# Reading a minibinder's interface with an NYN domain protein

The binder covers a mostly helical surface of an NYN domain-containing protein from Actinomycetes, where a hydrophobic patch is bordered by charged and polar side chains.

Target sequence: MHDHTVQDHTVQVLIDADNLDVPRLRLLIATLEAVPSRDVVIAGVPAALEALDWPPQAQVLPASGWQGADLLLARAYRTDDQPLLLATGDGDFAQLARRHPGTVLVVGGTSSRSRTLTGPRITTTDPAADGGAQLRSWLDRQAML

Starting minibinder, 63 residues: MRRRAAEVIRRLSEIAEKPGGASPEDQRMMREAAREFGLPEFVRLPNINPIRLIVDVKLADER

This is the structural model for those sequences.
């Protein structure tokens, strides 16, 4: 009967601040500020986290010796079918990206992004290549649903 | 089964936090968990990555 509401447009965002450079992260943050319905988790070493102003209400997880960013993001990952934005080029996340039940956007540099981050529900984008245009278009599409 | 998945994820997190990595006993536990949750691709690996197994246990528990 009911097929959606405004609340159904929540995008899960997982960011590895140790994997992406500051310019790409800056483009990502600016784009996320323009999109109202998202649930953002960032993990990385304190120096990487402190280099940027993250969106209000973002969950910021400082990595330390025993708790790397990948463990923190894996523990934070929710297995719902909402769209997933995965900001890392690390191939260790390929299985998560492929098995996530919703659509996935992988944000990472074209030359540094693992080729294993592909799949039928996966779109990849390099925000440095187009000033974040594809990233913005993808996010706008999720907000309309 | 949700309670069992949560316990396994807790133990996998502890293994992932070990500075020396997973012991042989930890690897045996992870193989048993992989069998329990229907994840045969992990059973064949010489060294199971507990972080990858966390993700797949979560996904298997939702099925």
């Amino acid at each position: 009967m009911h097929d959606h509401t405004v609340q159904d447009h929540t995008v899960q965002v997982l960011i590895d601040a140790d994997n992406l450079d500051v310019p790409r992260l800056r483009l990502l943050i600016a784009t996320l500020e323009a999109v109202p319905s998202r649930d953002v988790v960032i993990a990385g070493v304190p120096a990487a986290l402190e280099a940027l102003d993250w969106p209000p209400q973002a969950q910021v997880l400082p990595a330390s010796g025993w708790q790397g960013a990948d463990l923190l993001l894996a523990r934070a990952y929710r297995t719902d079918d909402q769209p997933l934005l995965l900001a890392t080029g690390d191939g260790d996340f390929a299985q998560l990206a492929r098995r996530h039940p919703g659509t996935v956007l992988v944000v990472g540099g074209t030359s540094s992004r693992s080729r294993t981050l592909t799949g039928p529900r996966i779109t990849t984008t390099d925000p440095a290549a187009d000033g974040g245009a594809q990233l913005r278009s993808w996010l706008d599409r999720q907000a309309m649903l | 089964m949700r309670r069992r998945a949560a316990e396994v994820i807790r133990r996998l997190s502890e293994i992932a936090e070990k500075p020396g990595g997973a012991s042989p006993e930890d690897q045996r536990m992870m193989r048993e968990a992989a069998r329990e949750f229907g994840l045969p691709e992990f059973v064949r690996l010489p060294n199971i990555n507990p972080i990858r197994l966390i993700v797949d246990v979560k996904l298997a528990d939702e099925r």

Binder helix 4 lies across target L71, A74, Y77 and L96 and reaches the charged D92 and R99. Binder helix 1 sits beside target L71 and R75. Each candidate mutates the template, meaning the best design so far, and is compared with it. All structures and outcomes here are computed predictions, untested by experiment.

## 1. K58G and E62A

On helix 4, binder K58 hydrogen-bonds to the backbone of target A74, R75 and Y77, and binder E62 to target T79. With both replaced, predicted affinity is far lower. The binder can no longer be placed reliably. Lost hydrogen bonds and a helix loosened by glycine could both contribute.

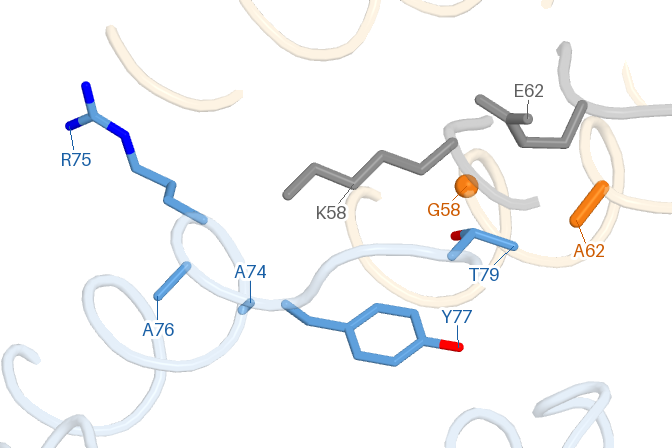
K58G and E62A near target A74, R75, Y77 and T79, with old side chains gray, new ones orange and target residues blue. Each close-up shows one of several predicted models, with close polar atoms joined by dashes; the text follows the consensus of the predictions, so the two can differ.

## 2. I51L

Binder I51, on helix 4, rests against target D70 and L71. The leucine version is predicted to bind more weakly. It keeps both neighbors, but binder V55 loses contact with target A74, suggesting that the different branching shifts how the helix sits.

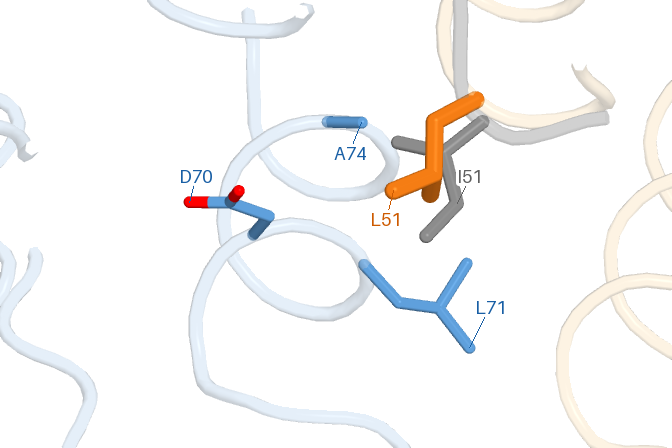
I51L with target D70, L71 and A74.

## 3. V55L and D61E

On helix 4, binder V55 touches target A74 and L96, while binder D61 has no lasting partner. Predicted affinity is essentially unchanged, so the template stays. L55 adds target Y77 and F93, and E61 remains free. Binder E17 and P19 lose target Q67 and W66, respectively, perhaps offsetting the added packing.

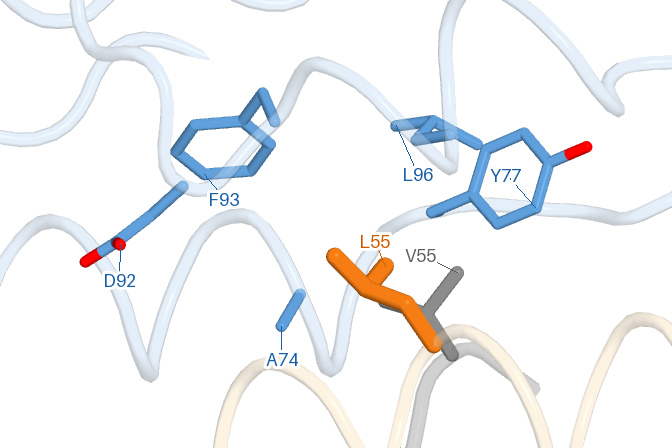
V55L among target A74, Y77, F93 and L96.

## 4. R10E

Binder R10, on helix 1, makes no consistent contact with the target. Reversing its charge is predicted to boost binding, and this candidate becomes the template. E10 forms a salt bridge with target R75, so the mutation probably turns repulsion between like charges into attraction.

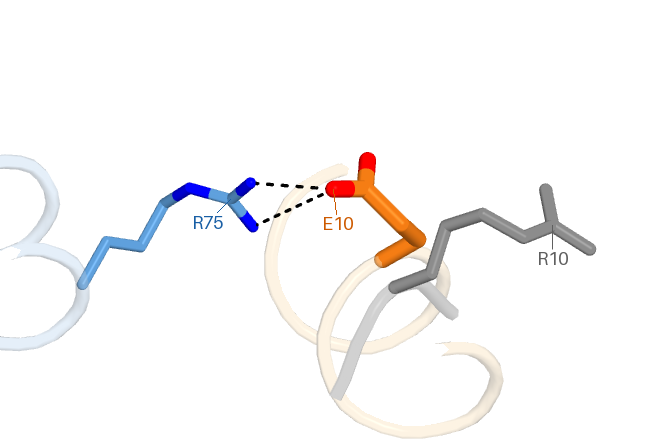
R10E beside target R75.

## 5. V55F

In the new template, binder V55 contacts target A74, Y77 and L96. The predicted effect of phenylalanine is negative. Its ring also reaches target F93, but binder S13 loses target L71. The extra bulk may disturb the fit elsewhere.

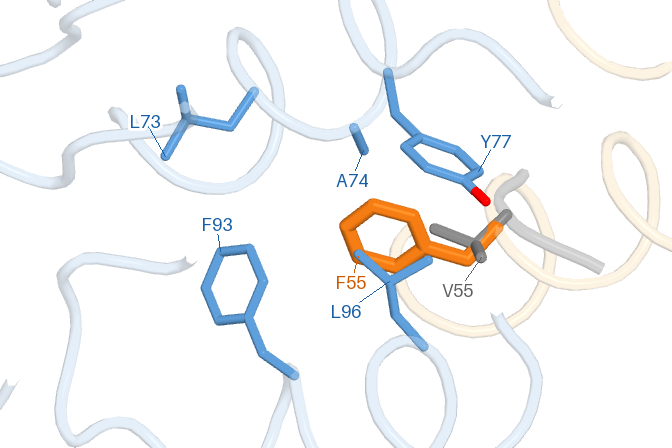
V55F among target A74, Y77, F93 and L96.

## 6. R2S and V55L

Binder R2 sits in a loop with no stable target contact, while V55 meets target A74, Y77 and L96. This candidate is predicted to bind more tightly, and both mutations carry forward. S2 stays free, L55 adds target F93, and binder N49 gains a hydrogen bond to target D92. Leucine plausibly fills the patch better, though neither mutation is tested alone.

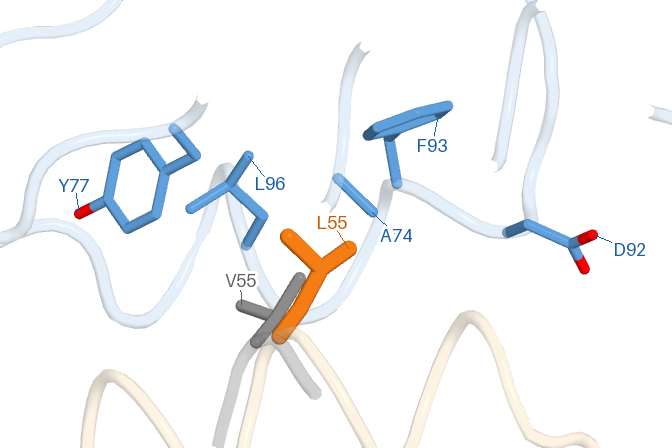
V55L with target A74, Y77, D92, F93 and L96.

## 7. A16L

Binder A16, on helix 1, sets its methyl group against target L71. With leucine, predicted affinity is lower. The L71 contact survives, but binder I51 loses target Q67 and binder R52 loses its salt bridge to target D92. A larger side chain may nudge the binder out of position.

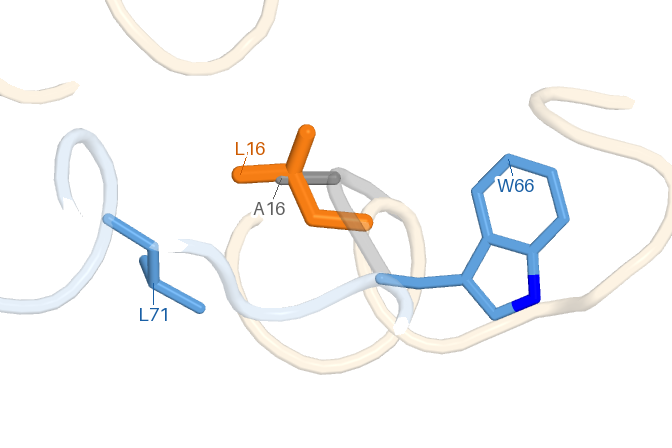
A16L near target W66 and L71.

## 8. K58Y

Binder K58 leans on target R75 and hydrogen-bonds to the backbone of A74, R75 and Y77. Tyrosine is predicted to diminish binding sharply. No dependable binding arrangement emerges, probably because a rigid, neutral ring cannot mimic lysine's flexible chain and hydrogen-donating ammonium tip.

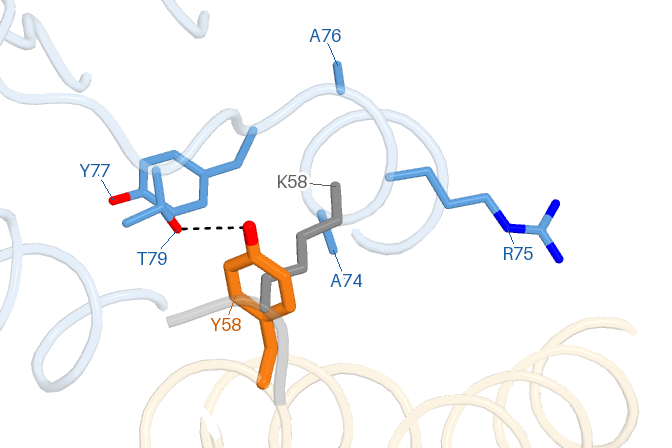
K58Y near target A74, R75 and Y77.

## 9. R52N and L59E

On helix 4, binder R52 pairs with target D92, and binder L59 lies against target Y77, T79, L96 and R99. The double mutant is predicted to bind much more weakly. N52 touches target Q95 instead, and E59 trades its packing for a salt bridge to R99, which binder E41 loses. Placing a charge on a hydrophobic surface is probably costly, but either mutation could contribute.

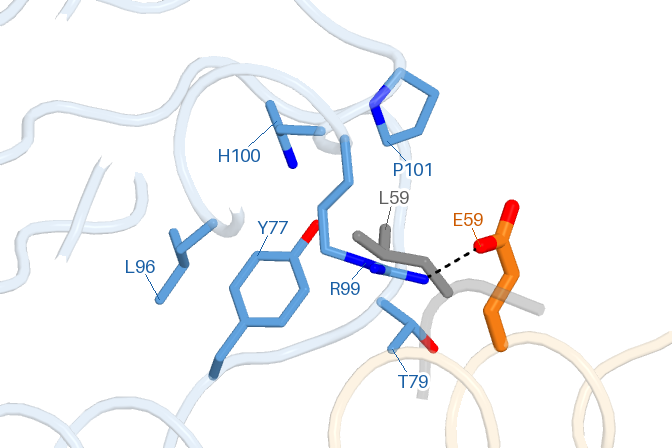
L59E among target Y77, T79, L96 and R99.

## 10. I9W and E41Y

Binder I9, on helix 1, only grazes target R75, while binder E41, on helix 3, forms a salt bridge with target R99. The predicted effect is strongly negative. The binder's placement becomes uncertain, so contacts cannot distinguish crowding by tryptophan from loss of the charge pair.

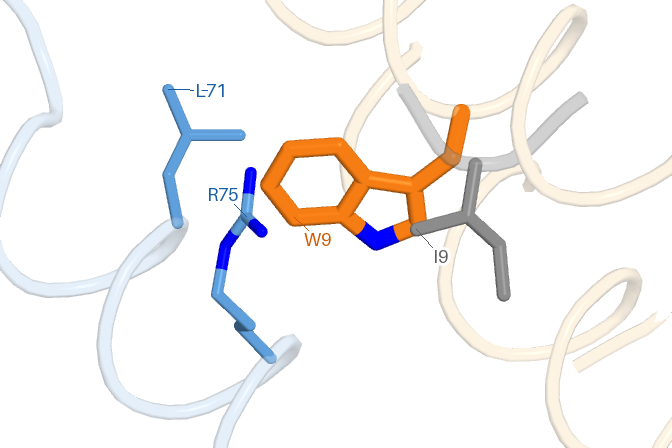
I9W near target L71 and R75.

## 11. E10W and E17I

On helix 1, binder E10 pairs with target R75, and binder E17 rests on target L71. Predicted affinity is much lower without these glutamates. W10 and I17 merely brush those respective partners. Removing negative charge near R75 likely hurts, and the hydrophobic replacements offer little packing in return.

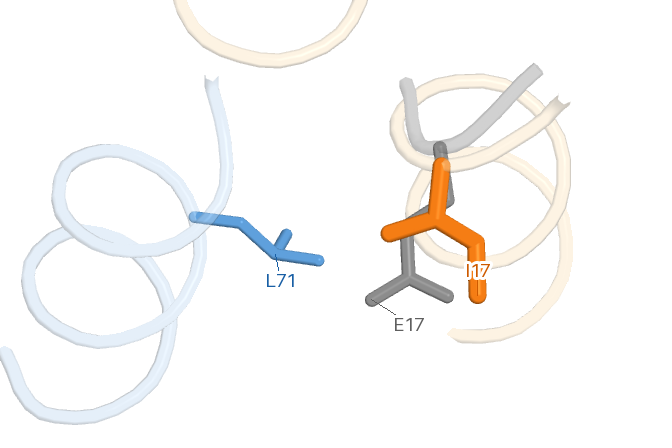
E17I beside target L71.

## 12. R52F

Binder R52 lies against target D92 and forms a salt bridge with it. Phenylalanine leaves predicted binding about the same and is not adopted. F52 spreads over target D92, Q95 and R99, while binder E41 and N49 lose their polar links to the target. New packing apparently balances these losses.

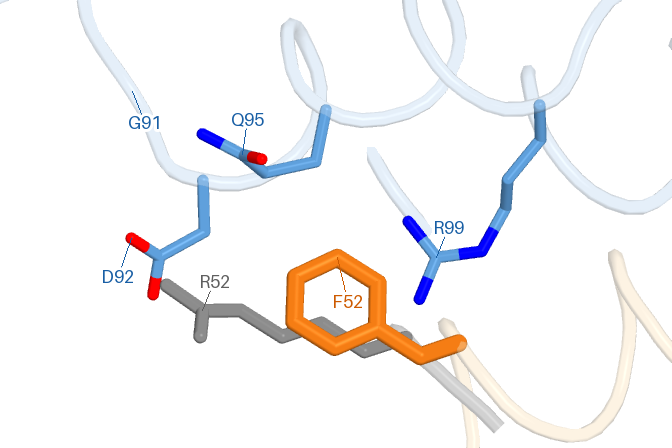
R52F with target D92, Q95 and R99.

## 13. L55W

Binder L55 nestles among target A74, Y77, F93 and L96. With tryptophan, the candidate is predicted to bind far more weakly. W55 exchanges target Y77 for D92, and binder N49 loses its hydrogen bond to D92. As with phenylalanine, an aromatic side chain seems too bulky here.

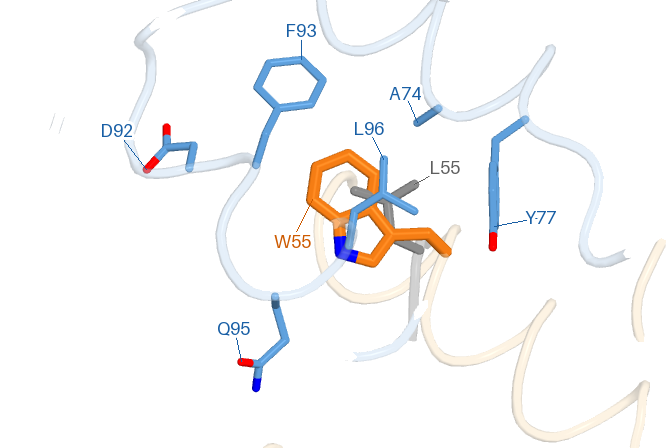
L55W among target A74, Y77, D92, F93 and L96.

## 14. S13Y

Binder S13, on helix 1, touches target L71 and R75 and hydrogen-bonds to the latter. Tyrosine has a large negative predicted effect. It touches both residues but lacks that hydrogen bond, and binder E17, I51 and K58 all lose some packing. The space probably suits only a small side chain.

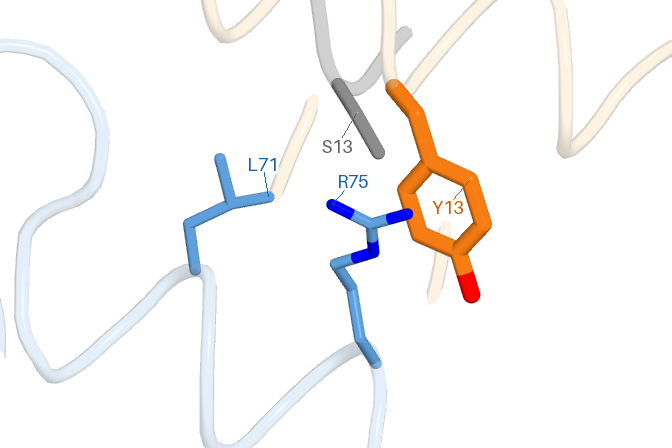
S13Y beside target L71 and R75.

## 15. E62A

Binder E62, near the end of helix 4, touches and hydrogen-bonds to target T79. Alanine is predicted to boost binding and joins the template. A62 still touches T79, without the hydrogen bond, so contacts do not explain the gain. Alanine's preference for helices may help. The result also points to K58G as the likely problem in candidate 1.

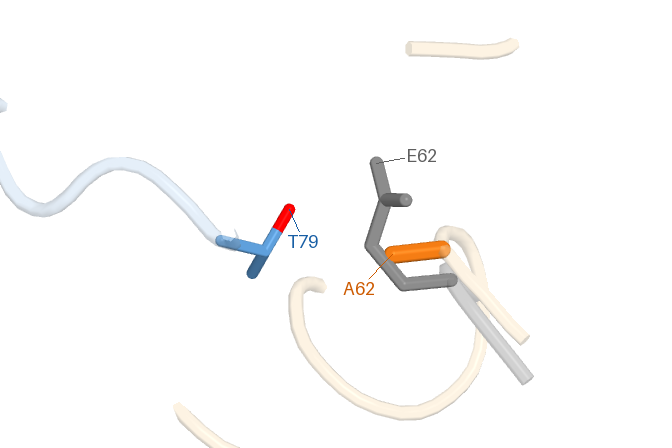
E62A beside target T79.

## 16. A16S

Binder A16 sits against target L71. Serine makes no appreciable difference to predicted affinity, and the template keeps alanine. S16 only skims L71. Alongside A16L, this suggests that small size matters more here than hydrophobicity.

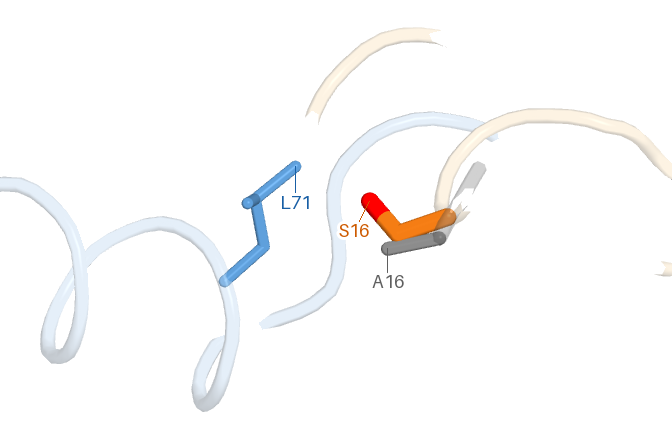
A16S beside target L71.

## 17. I9D and L59H

Binder I9 scarcely reaches target R75, while binder L59 contacts target Y77, T79 and R99. Together the mutations are predicted to diminish binding greatly. Yet D9 forms a salt bridge with R75, and H59 keeps leucine's neighbors, adding target L96 and a hydrogen bond to Y77. These contacts do not explain the drop. Burying polar histidine may be costly, as may the packing lost at binder S13 and I51.

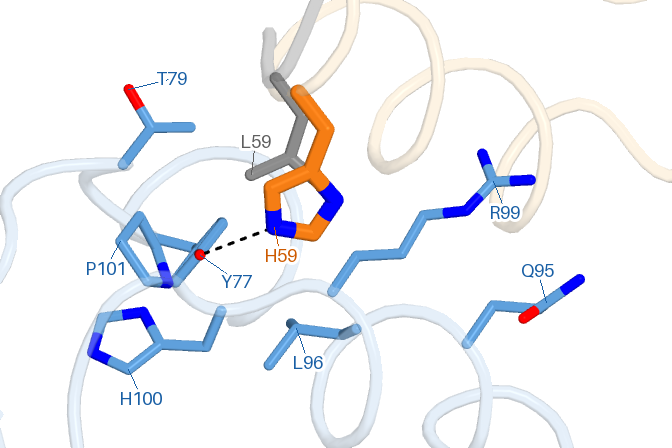
L59H among target Y77, T79, L96 and R99.

## 18. K58R

Binder K58 hydrogen-bonds to the backbone of target A74, R75 and Y77 and rests against R75. With arginine, predicted affinity is far lower. The hydrogen bonds persist, but the packing against R75 disappears, and binder L59 loses target T79. Arginine's broad, flat tip probably fits this site poorly despite carrying the same charge.

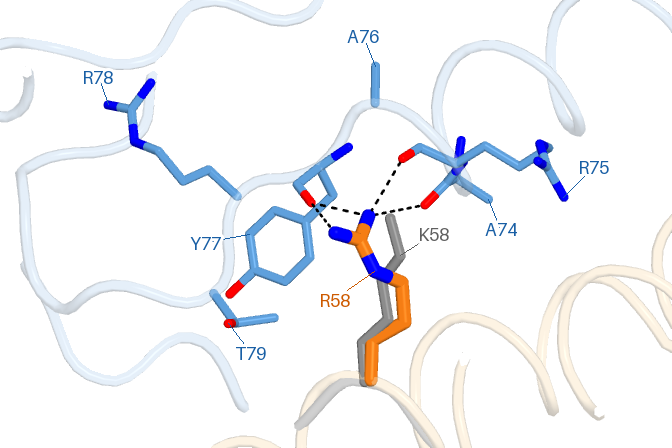
K58R near target A74, R75, Y77 and T79.

## What the target wants from a binder

The best design is candidate 15, which carries R2S, R10E, V55L and E62A and is predicted to bind much more tightly than the start.

Final sequence: MSRRAAEVIERLSEIAEKPGGASPEDQRMMREAAREFGLPEFVRLPNINPIRLILDVKLADAR

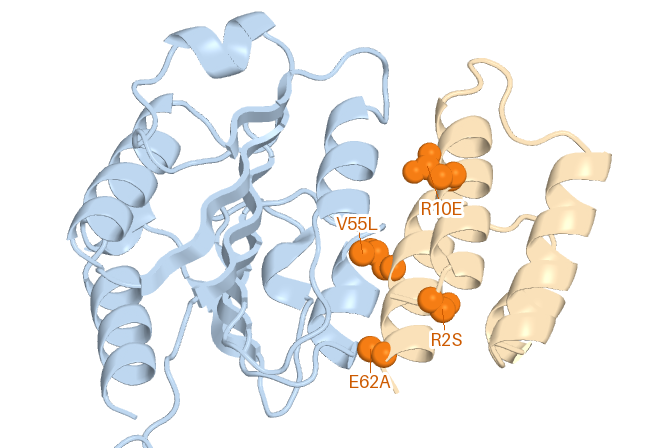
The final complex, with the target pale blue, the binder pale orange and the side chains changed from the start as orange spheres.

Binder helix 4 carries most of the interface. There the predictions favor lysine at 58, bonding to the backbone of target A74, R75 and Y77, with even arginine a poor substitute. They favor aliphatic side chains over the hydrophobic patch: isoleucine at binder position 51 and probably leucine at 55 and 59, though the case for those leucines rests partly or wholly on paired mutations. Binder position 52 accepts arginine or phenylalanine, and 62 prefers alanine to glutamate.

On helix 1, the predictions favor glutamate at 10, opposite target R75, and small residues at 13 and 16 beside target L71. The best design also keeps the acidic binder residues E41 and D56 opposite target R99. The predictions argue against aromatics at binder position 55, bulk at 13 or 16, replacing K58 and, less certainly, polar side chains at 59.